Reading the interface of a minibinder and a primase/polymerase domain

The target is a bacterial protein containing a bifunctional DNA primase/polymerase N-terminal domain. Its sequence, which may cover just one domain, is: MDKKAWLDELYYKLGKQQYDFRVCGLKKQSDGEVISTRWRKYSEVCFPLEPWESKRIDWINNREVLPCEIVIDLEEKEGIGEIVERLRGWGVKFYIFETGSRGYHIHIFFKRTLNSHEKLKIIRTLGADEQKAHDGSLIALENTPHWKTGKIKEEIKWIYPINQ

The binder has 86 residues and starts as: MSKRAQALFDLGMAVIFHVHQYFGPSPRMDRFLELADLAVTGKATKDTLQEIIDILGELIAEGIDNKEAEKIAKKLYDKAEELYNQ

Backbone model:
């Protein structure tokens, strides 16, 4: 799925048009400091965007986590199987991505906006990184090359438990 | 944690996700989340389970537009009844 098509799906289908989320481009400086471009709203950069204008968004490699979204950030592969089994057992709809760097992101989208307290409660129960509970947290854009490695953040299909 | 406590925890978590993924805000959904929290925290009583069963029964009878949500609701109804009857 191309970058514009995915950003549109995030806004219209997954985000339910509830939040005009921001995007940016991250770059790692020679001294190791990470800087970002100016944050731009989805509506400012994608709407309307003609097919021949796709290069105008090539700079985008990060987006805000949505208010109706929880991201589970797993820096390592260990533990993902337990989290996935819990989510499946509870009947949760979720997406798993390899980050293109180290580890995985699990994305869970909701029909309603969750406040920070509601998000923290779920994240703590799963034993995941609490820093992703805040509105306005940045996440690497899906289907996009990682700014450090050049590897695309790709969805994986979780069919079986990883060998434990 | 006992097997019953674990089953109540799992029921509560499944309800929390089910509400947030498939339903909009409403007083009934807010109450449903409160009941789920009691199950998650080990404070659920038989009355808690009865209310969970009642809410799920209402949702199923009214019809749930999403087929996956309907399947989940029926599964949760059965689990809540099992726990109620223990």
């Amino acid at each position: 799925m191309d970058k514009k098509a995915w950003l549109d799906e995030l806004y219209y289908k997954l985000g339910k048009q509830q939040y005009d989320f921001r995007v940016c481009g991250l770059k790692k400086q020679s001294d190791g400091e990470v800087i970002s471009t100016r944050w731009r709203k989805y509506s400012e950069v994608c709407f309307p965007l003609e097919p021949w204008e796709s290069k105008r968004i090539d700079w985008i490699n990060n987006r805000e986590v949505l208010p109706c979204e929880i991201v589970i950030d797993l820096e390592e592969k260990e533990g993902i199987g337990e989290i996935v089994e819990r989510l499946r057992g509870w009947g949760v709809k979720f997406y798993i991505f390899e980050t293109g760097s180290r580890g995985y992101h699990i994305h869970i989208f909701f029909k309603r906006t969750l406040n920070s307290h509601e998000k923290l409660k779920i994240i703590r129960t799963l034993g995941a990184d609490e820093q992703k509970a805040h509105d306005g947290s940045l996440i690497a854009l899906e289907n996009t090359p990682h700014w450090k490695t050049g590897k695309i953040k790709e969805e994986i299909k979780w069919i079986y438990p990883i060998n434990q | 944690m006992s097997k019953r406590a674990q089953a109540l925890f799992d029921l509560g978590m499944a309800v929390i996700f089910h509400v947030h993924q498939y339903f909009g805000p409403s007083p009934r959904m807010d109450r449903f989340l409160e009941l789920a929290d009691l199950a998650v925290t080990g404070k659920a009583t038989k009355d808690t389970l009865q209310e969970i069963i009642d809410i799920l029964g209402e949702l199923i009878a009214e019809g749930i537009d999403n087929k996956e949500a309907e399947k989940i609701a029926k599964k949760l109804y059965d689990k809540a009844e099992e726990l109620y009857n223990q």

The site on the target combines the nonpolar side chains of Trp90, Val92, Ile108, Phe110, Leu114 and Ile122 with the positive charges of Lys93, Lys111, Arg112 and Lys121. The binder meets it mainly with its first two helices. All structures and binding effects here are computed rather than measured. Every edit is made to the binder, and each design is compared with the reference, the best design so far.

What does isoleucine in place of Met13 do to affinity for the target?

Result: It sharply reduces predicted affinity. Both side chains rest against the target's Trp90 and Thr125 from the first helix, but the salt bridge from the binder's Asp30 to the target's Arg112 disappears. Isoleucine branches near the backbone and may fit less well than flexible methionine.

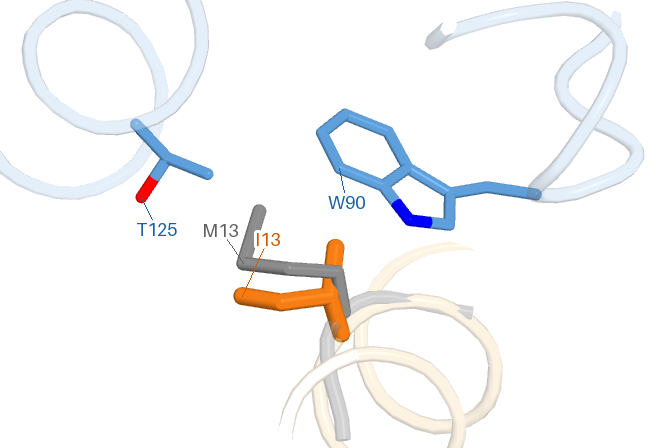
Isoleucine in place of Met13 beside the target's Trp90 and Thr125, with the old side chain gray, the new one orange and target residues blue. These views use one predicted model apiece and draw its polar contacts as dashes; only those that persist from model to model count as bonds in the text.

Does alanine in place of Leu33 make the binder bind better?

Result: No, predicted binding is far worse. Leu33, in the second helix, only grazes the target's Arg112, and alanine keeps no lasting contact. The binder's His20 gains a hydrogen bond to that arginine and its Tyr22 a backbone hydrogen bond to the target's Lys111, but Asp30 again loses its salt bridge. Leucine may help hold this region in shape.

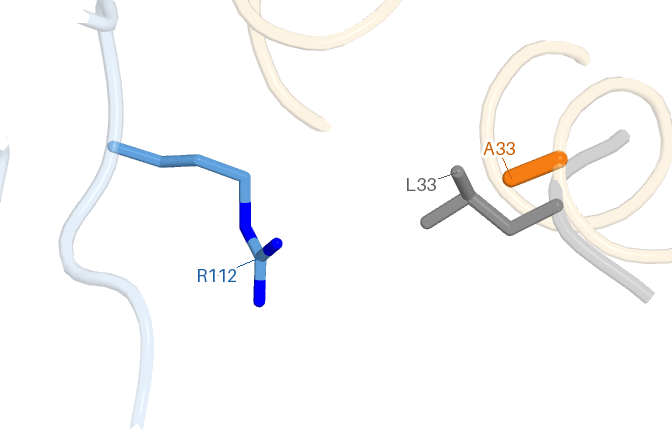
Alanine in place of Leu33, with the target's Arg112.

Are tyrosine in place of Phe17 and aspartate in place of Glu68 likely to make the binder stickier?

Result: No, it is predicted to be much less sticky, and the model cannot place it reliably. In the reference, Phe17 of the first helix nestles among the target's Trp90, Val92, Ile108, Phe110 and Ile122, while Glu68 of the fourth helix just brushes the target's Lys93. A hydroxyl could be costly in that oily pocket, but the edits are not separated.

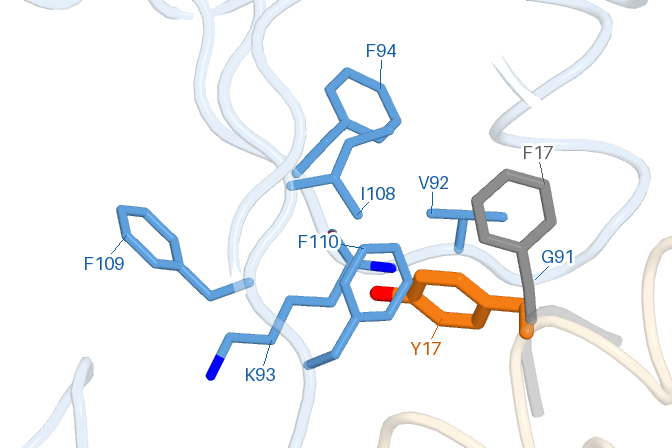
Tyrosine in place of Phe17, laid onto the reference pose near the target's Val92, Ile108 and Phe110.

What do tyrosine in place of Asp10 and lysine in place of Glu68 do to affinity?

Result: They greatly reduce predicted affinity, again leaving no trustworthy pose. Asp10, in the first helix, ordinarily hydrogen-bonds to the target's Trp90. Tyrosine may be too bulky for that role, and the new lysine may repel the target's Lys93. Either could be responsible.

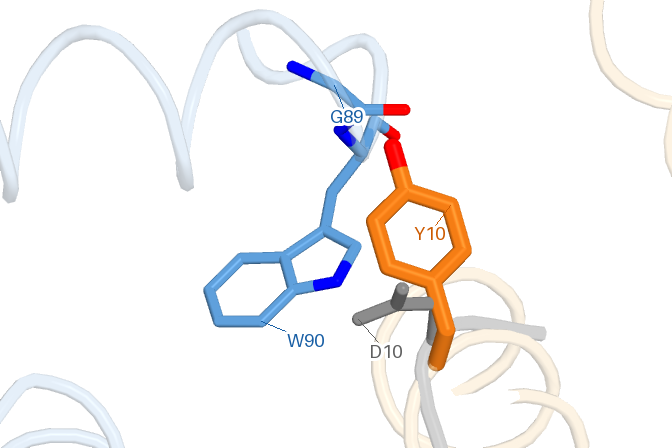
Tyrosine in place of Asp10, with the target's Gly89 and Trp90.

Does tryptophan in place of Ala14 improve binding?

Result: No, computed binding falls steeply. Alanine lies against the target's Trp90 from the first helix. Tryptophan keeps that contact and adds a hydrogen bond to the same residue's backbone, so the contacts do not explain the loss. The space may simply suit a small side chain.

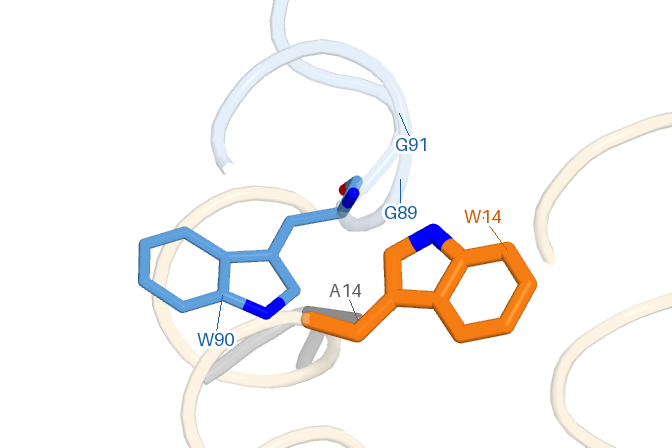
Tryptophan in place of Ala14, with the target's Gly89, Trp90 and Gly91.

Are glutamine in place of Asp10 and glutamate in place of Asp30 likely to make the binder stickier?

Result: No, it is expected to be less sticky. The hydrogen bond to the target's Trp90 and the salt bridge to its Arg112 both survive, though the binder's Gln21 no longer leans on the target's Lys93. The shorter aspartates may hold better geometry, but neither edit can be singled out.

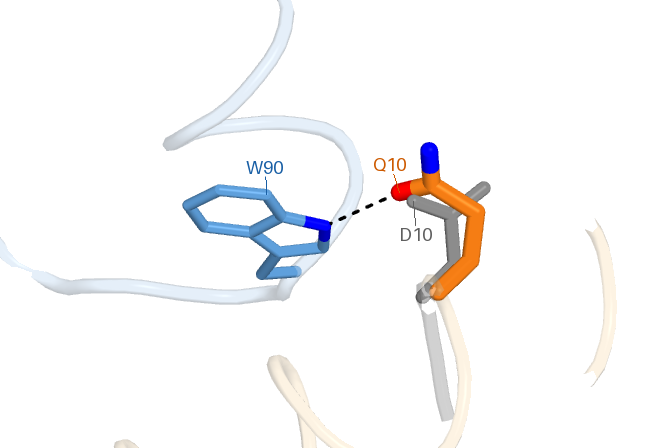
Glutamine in place of Asp10, with the target's Trp90.

What does phenylalanine in place of Asp10 do to affinity?

Result: It lowers predicted affinity by a wide margin. The ring touches the target's Gly89 and Trp90 but cannot make aspartate's hydrogen bond. Alongside the tyrosine and glutamine designs, this suggests a preference for a short, negatively charged hydrogen-bond acceptor.

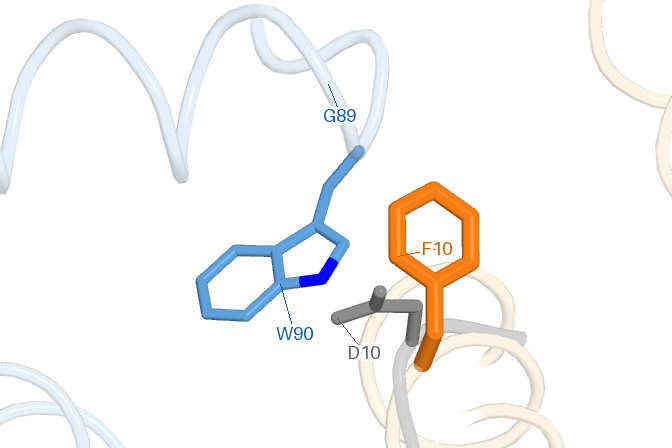
Phenylalanine in place of Asp10, with the target's Gly89 and Trp90.

Do methionine in place of Phe17 and threonine in place of Gln21 make the binder bind better?

Result: No, modelled binding is much worse. Methionine stays in the pocket but misses the target's Trp90, and the binder's Asp10 loses its hydrogen bond there too. Gln21, also in the first helix, hydrogen-bonds to the target's backbone at Lys93 and Phe109, whereas threonine merely skims the target's Phe110 and Lys111. Both edits remove contacts, so both may contribute.

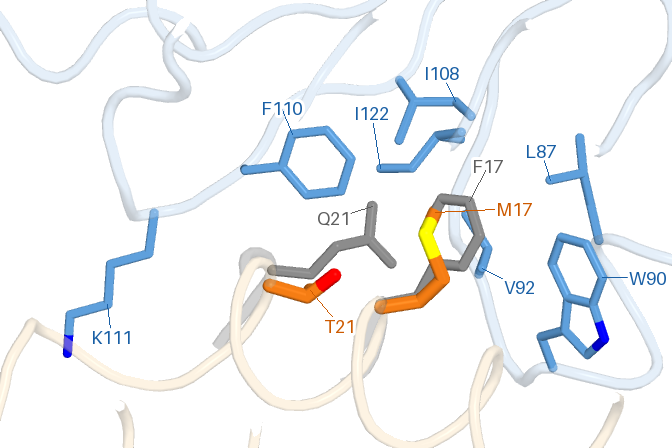
Methionine in place of Phe17 and threonine in place of Gln21, near the target's Trp90, Val92, Phe110 and Lys111.

Are tyrosine in place of Phe9 and leucine in place of Phe17 likely to make the binder stickier?

Result: No, it is predicted to be far less sticky. Tyrosine preserves the first helix's contact with the target's Thr125. Leucine no longer reaches the target's Ile108, although the binder's Gln21 gains a hydrogen bond between its backbone and that of the target's Lys111. An underfilled pocket is plausible, but tyrosine may share the cost.

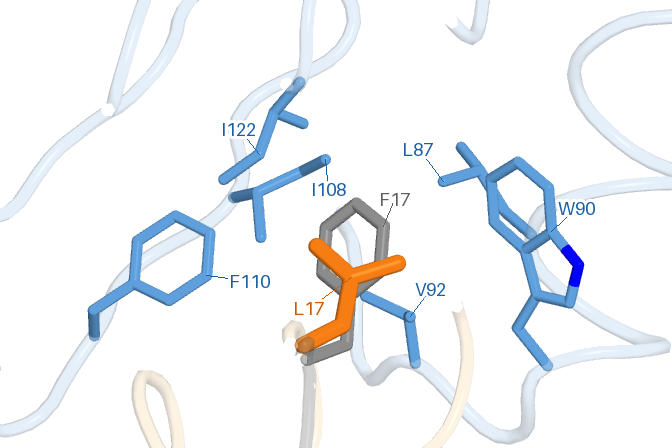
Leucine in place of Phe17, among the target's Trp90, Val92, Ile108, Phe110 and Ile122.

What does glutamate in place of Gly24 do to affinity?

Result: It raises predicted affinity. Glycine, in the loop after the first helix, hardly meets the target's Lys111 and Arg112. Glutamate lies along Lys111 and forms a salt bridge with it, probably benefiting from a charge that glycine leaves unpaired. This design becomes the reference, and Glu24 is carried forward.

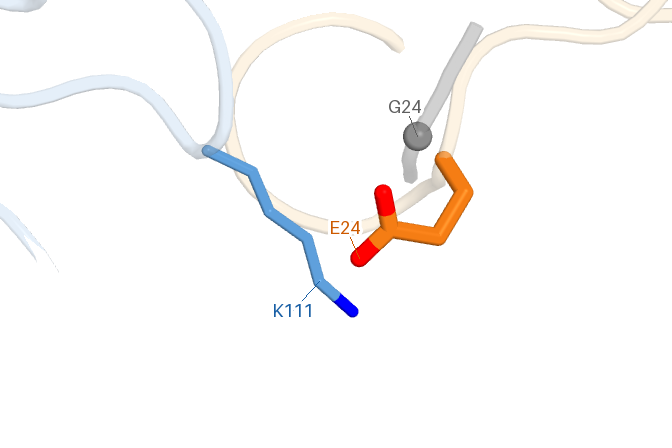
Glutamate in place of Gly24, with the target's Lys111.

Does arginine in place of Ile16 improve binding?

Result: No, predicted binding goes down. This first-helix isoleucine has no consistent contact with the target. Arginine brings a positive charge close to the target's Lys121, and repulsion is the likely penalty.

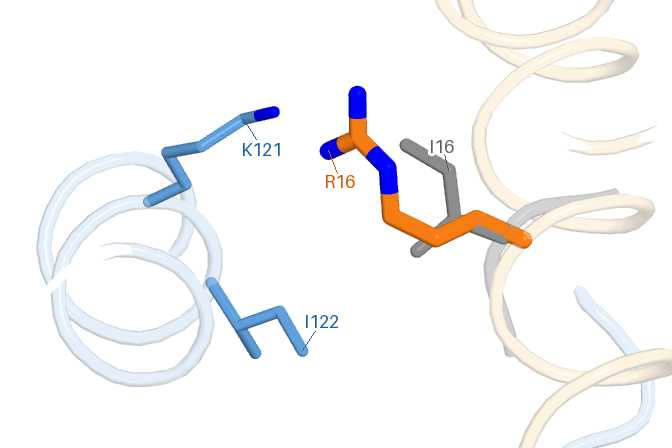
Arginine in place of Ile16, with the target's Lys121 and Ile122.

Is glutamate in place of Pro25 likely to make the binder stickier?

Result: No, it is expected to stay about as sticky. The loop proline rests on the target's Arg112, and glutamate adds a salt bridge to that contact. The binder's Asp30 already pairs with this arginine in the reference, so another acid may offer little. Proline stays.

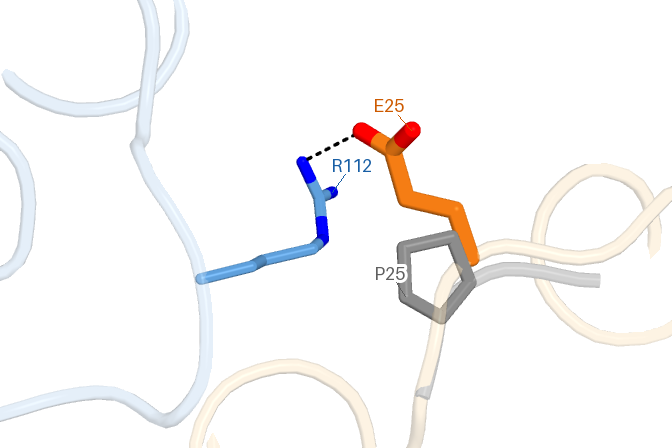
Glutamate in place of Pro25, with the target's Arg112.

What do leucine in place of Phe17 and leucine in place of Lys79 do to affinity?

Result: They cut predicted affinity heavily. Leu17 again falls short of the target's Ile108, while the fourth-helix edit gives up only a faint touch on the target's Gly89. Every design that replaces Phe17 fares far worse, which points to that ring, although each also carries another edit.

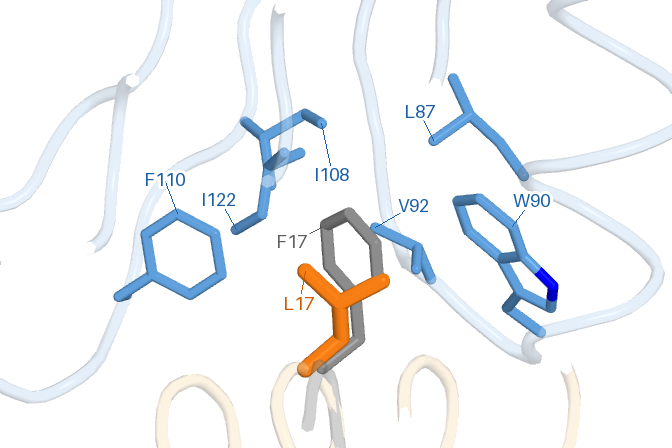
Leucine in place of Phe17, among the target's Leu87, Trp90, Val92, Ile108, Phe110 and Ile122.

Do leucine in place of His20 and serine in place of Met29 make the binder bind better?

Result: Yes, predicted binding goes up. In the first helix, leucine keeps histidine's contacts with the target's Phe110 and Leu114 and its backbone hydrogen bond with the target's Lys111, and also rests against the target's Arg112. In the second helix, serine hydrogen-bonds to that arginine, where methionine makes no lasting contact. Better nonpolar packing, the new bond or both could explain the gain. Both edits join Glu24 in the new reference.

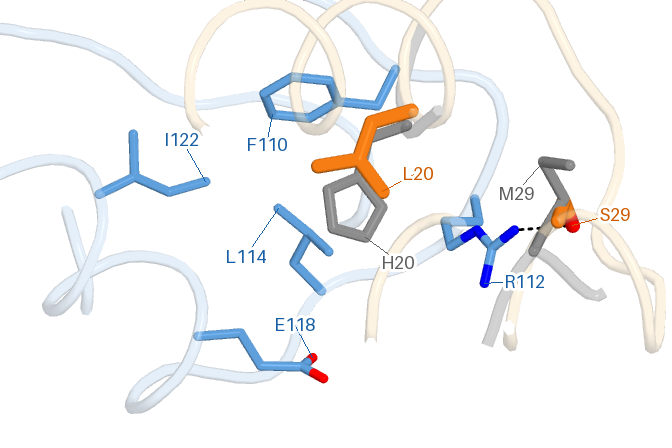
Leucine in place of His20 and serine in place of Met29, near the target's Phe110, Arg112 and Leu114.

Is serine in place of Gln21 likely to make the binder stickier?

Result: No, it is modelled as less sticky. Serine loses the hydrogen bonds to the target's backbone at Lys93 and Phe109 and makes only glancing contact nearby. Like threonine, it is polar but probably too short.

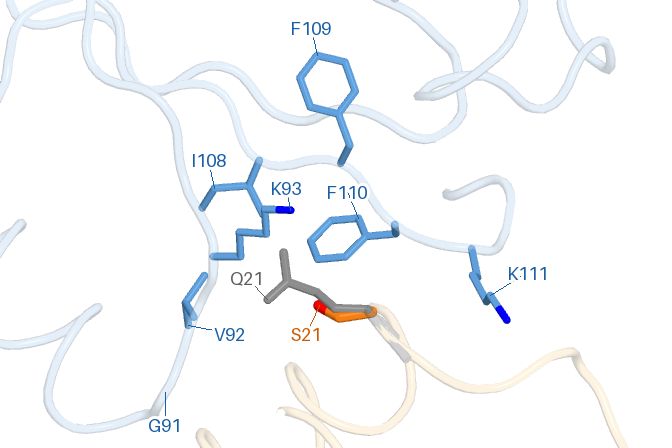
Serine in place of Gln21, near the target's Lys93, Phe109, Phe110 and Lys111.

What do leucine in place of Gln21 and aspartate in place of Phe23 do to affinity?

Result: They reduce predicted affinity. Leucine sits against the target's Val92 and Phe110 but cannot make glutamine's hydrogen bonds. The loop aspartate, like phenylalanine, only grazes the target's Lys111 and Arg112, and the binder's Tyr22 gains a backbone hydrogen bond to that lysine. The edits are not separated, but position 21 appears to need both reach and polarity.

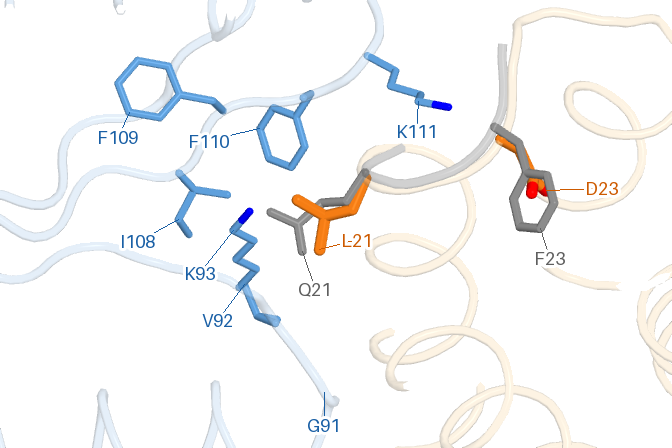
Leucine in place of Gln21 and aspartate in place of Phe23, near the target's Val92, Lys93, Phe110 and Lys111.

Does aspartate in place of Tyr22 improve binding?

Result: No, computed binding stays about the same. Tyrosine, at the end of the first helix, lightly touches the target's Lys93 and Lys111. Aspartate forms a salt bridge with the former and a backbone hydrogen bond to the latter, yet these bring no clear gain, perhaps because water competes for them. Tyrosine stays.

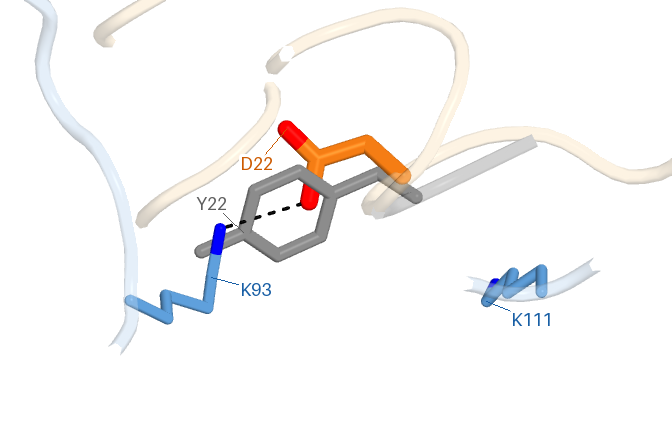
Aspartate in place of Tyr22, with the target's Lys93 and Lys111.

The best design overall carries Leu20, Glu24 and Ser29. It is predicted to bind far better than the start, with a confidently modelled interface in which Glu24 pairs with the target's Lys16 as well as its Lys111. Its sequence is: MSKRAQALFDLGMAVIFHVLQYFEPSPRSDRFLELADLAVTGKATKDTLQEIIDILGELIAEGIDNKEAEKIAKKLYDKAEELYNQ

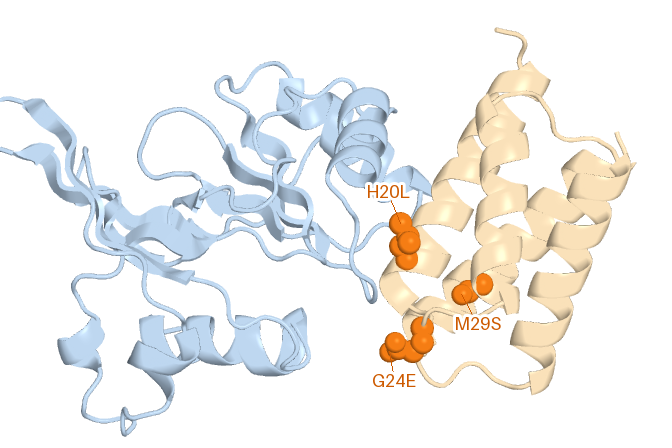
The final complex, with the target pale blue, the binder pale orange and the side chains that differ from the start as orange spheres.

For this target, the predictions favor a binder whose first helix offers phenylalanine at 17 to the nonpolar pocket, with flexible Met13, small Ala14 and hydrogen-bonding Asp10 around the target's Trp90. They favor glutamine at binder position 21 to reach the target's backbone, and nonpolar Leu20 together with polar Ser29 near the target's Arg112. Acids at binder positions 24, 30 and 37 meet the target's Lys111, Arg112 and Lys121, respectively, while further acids at 22 or 25 bring no clear benefit. The predictions argue against large rings at binder positions 10 and 14, replacing Phe17 or Gln21, branching at 13, trimming Leu33 to alanine, and placing a positive charge beside the target's Lys121.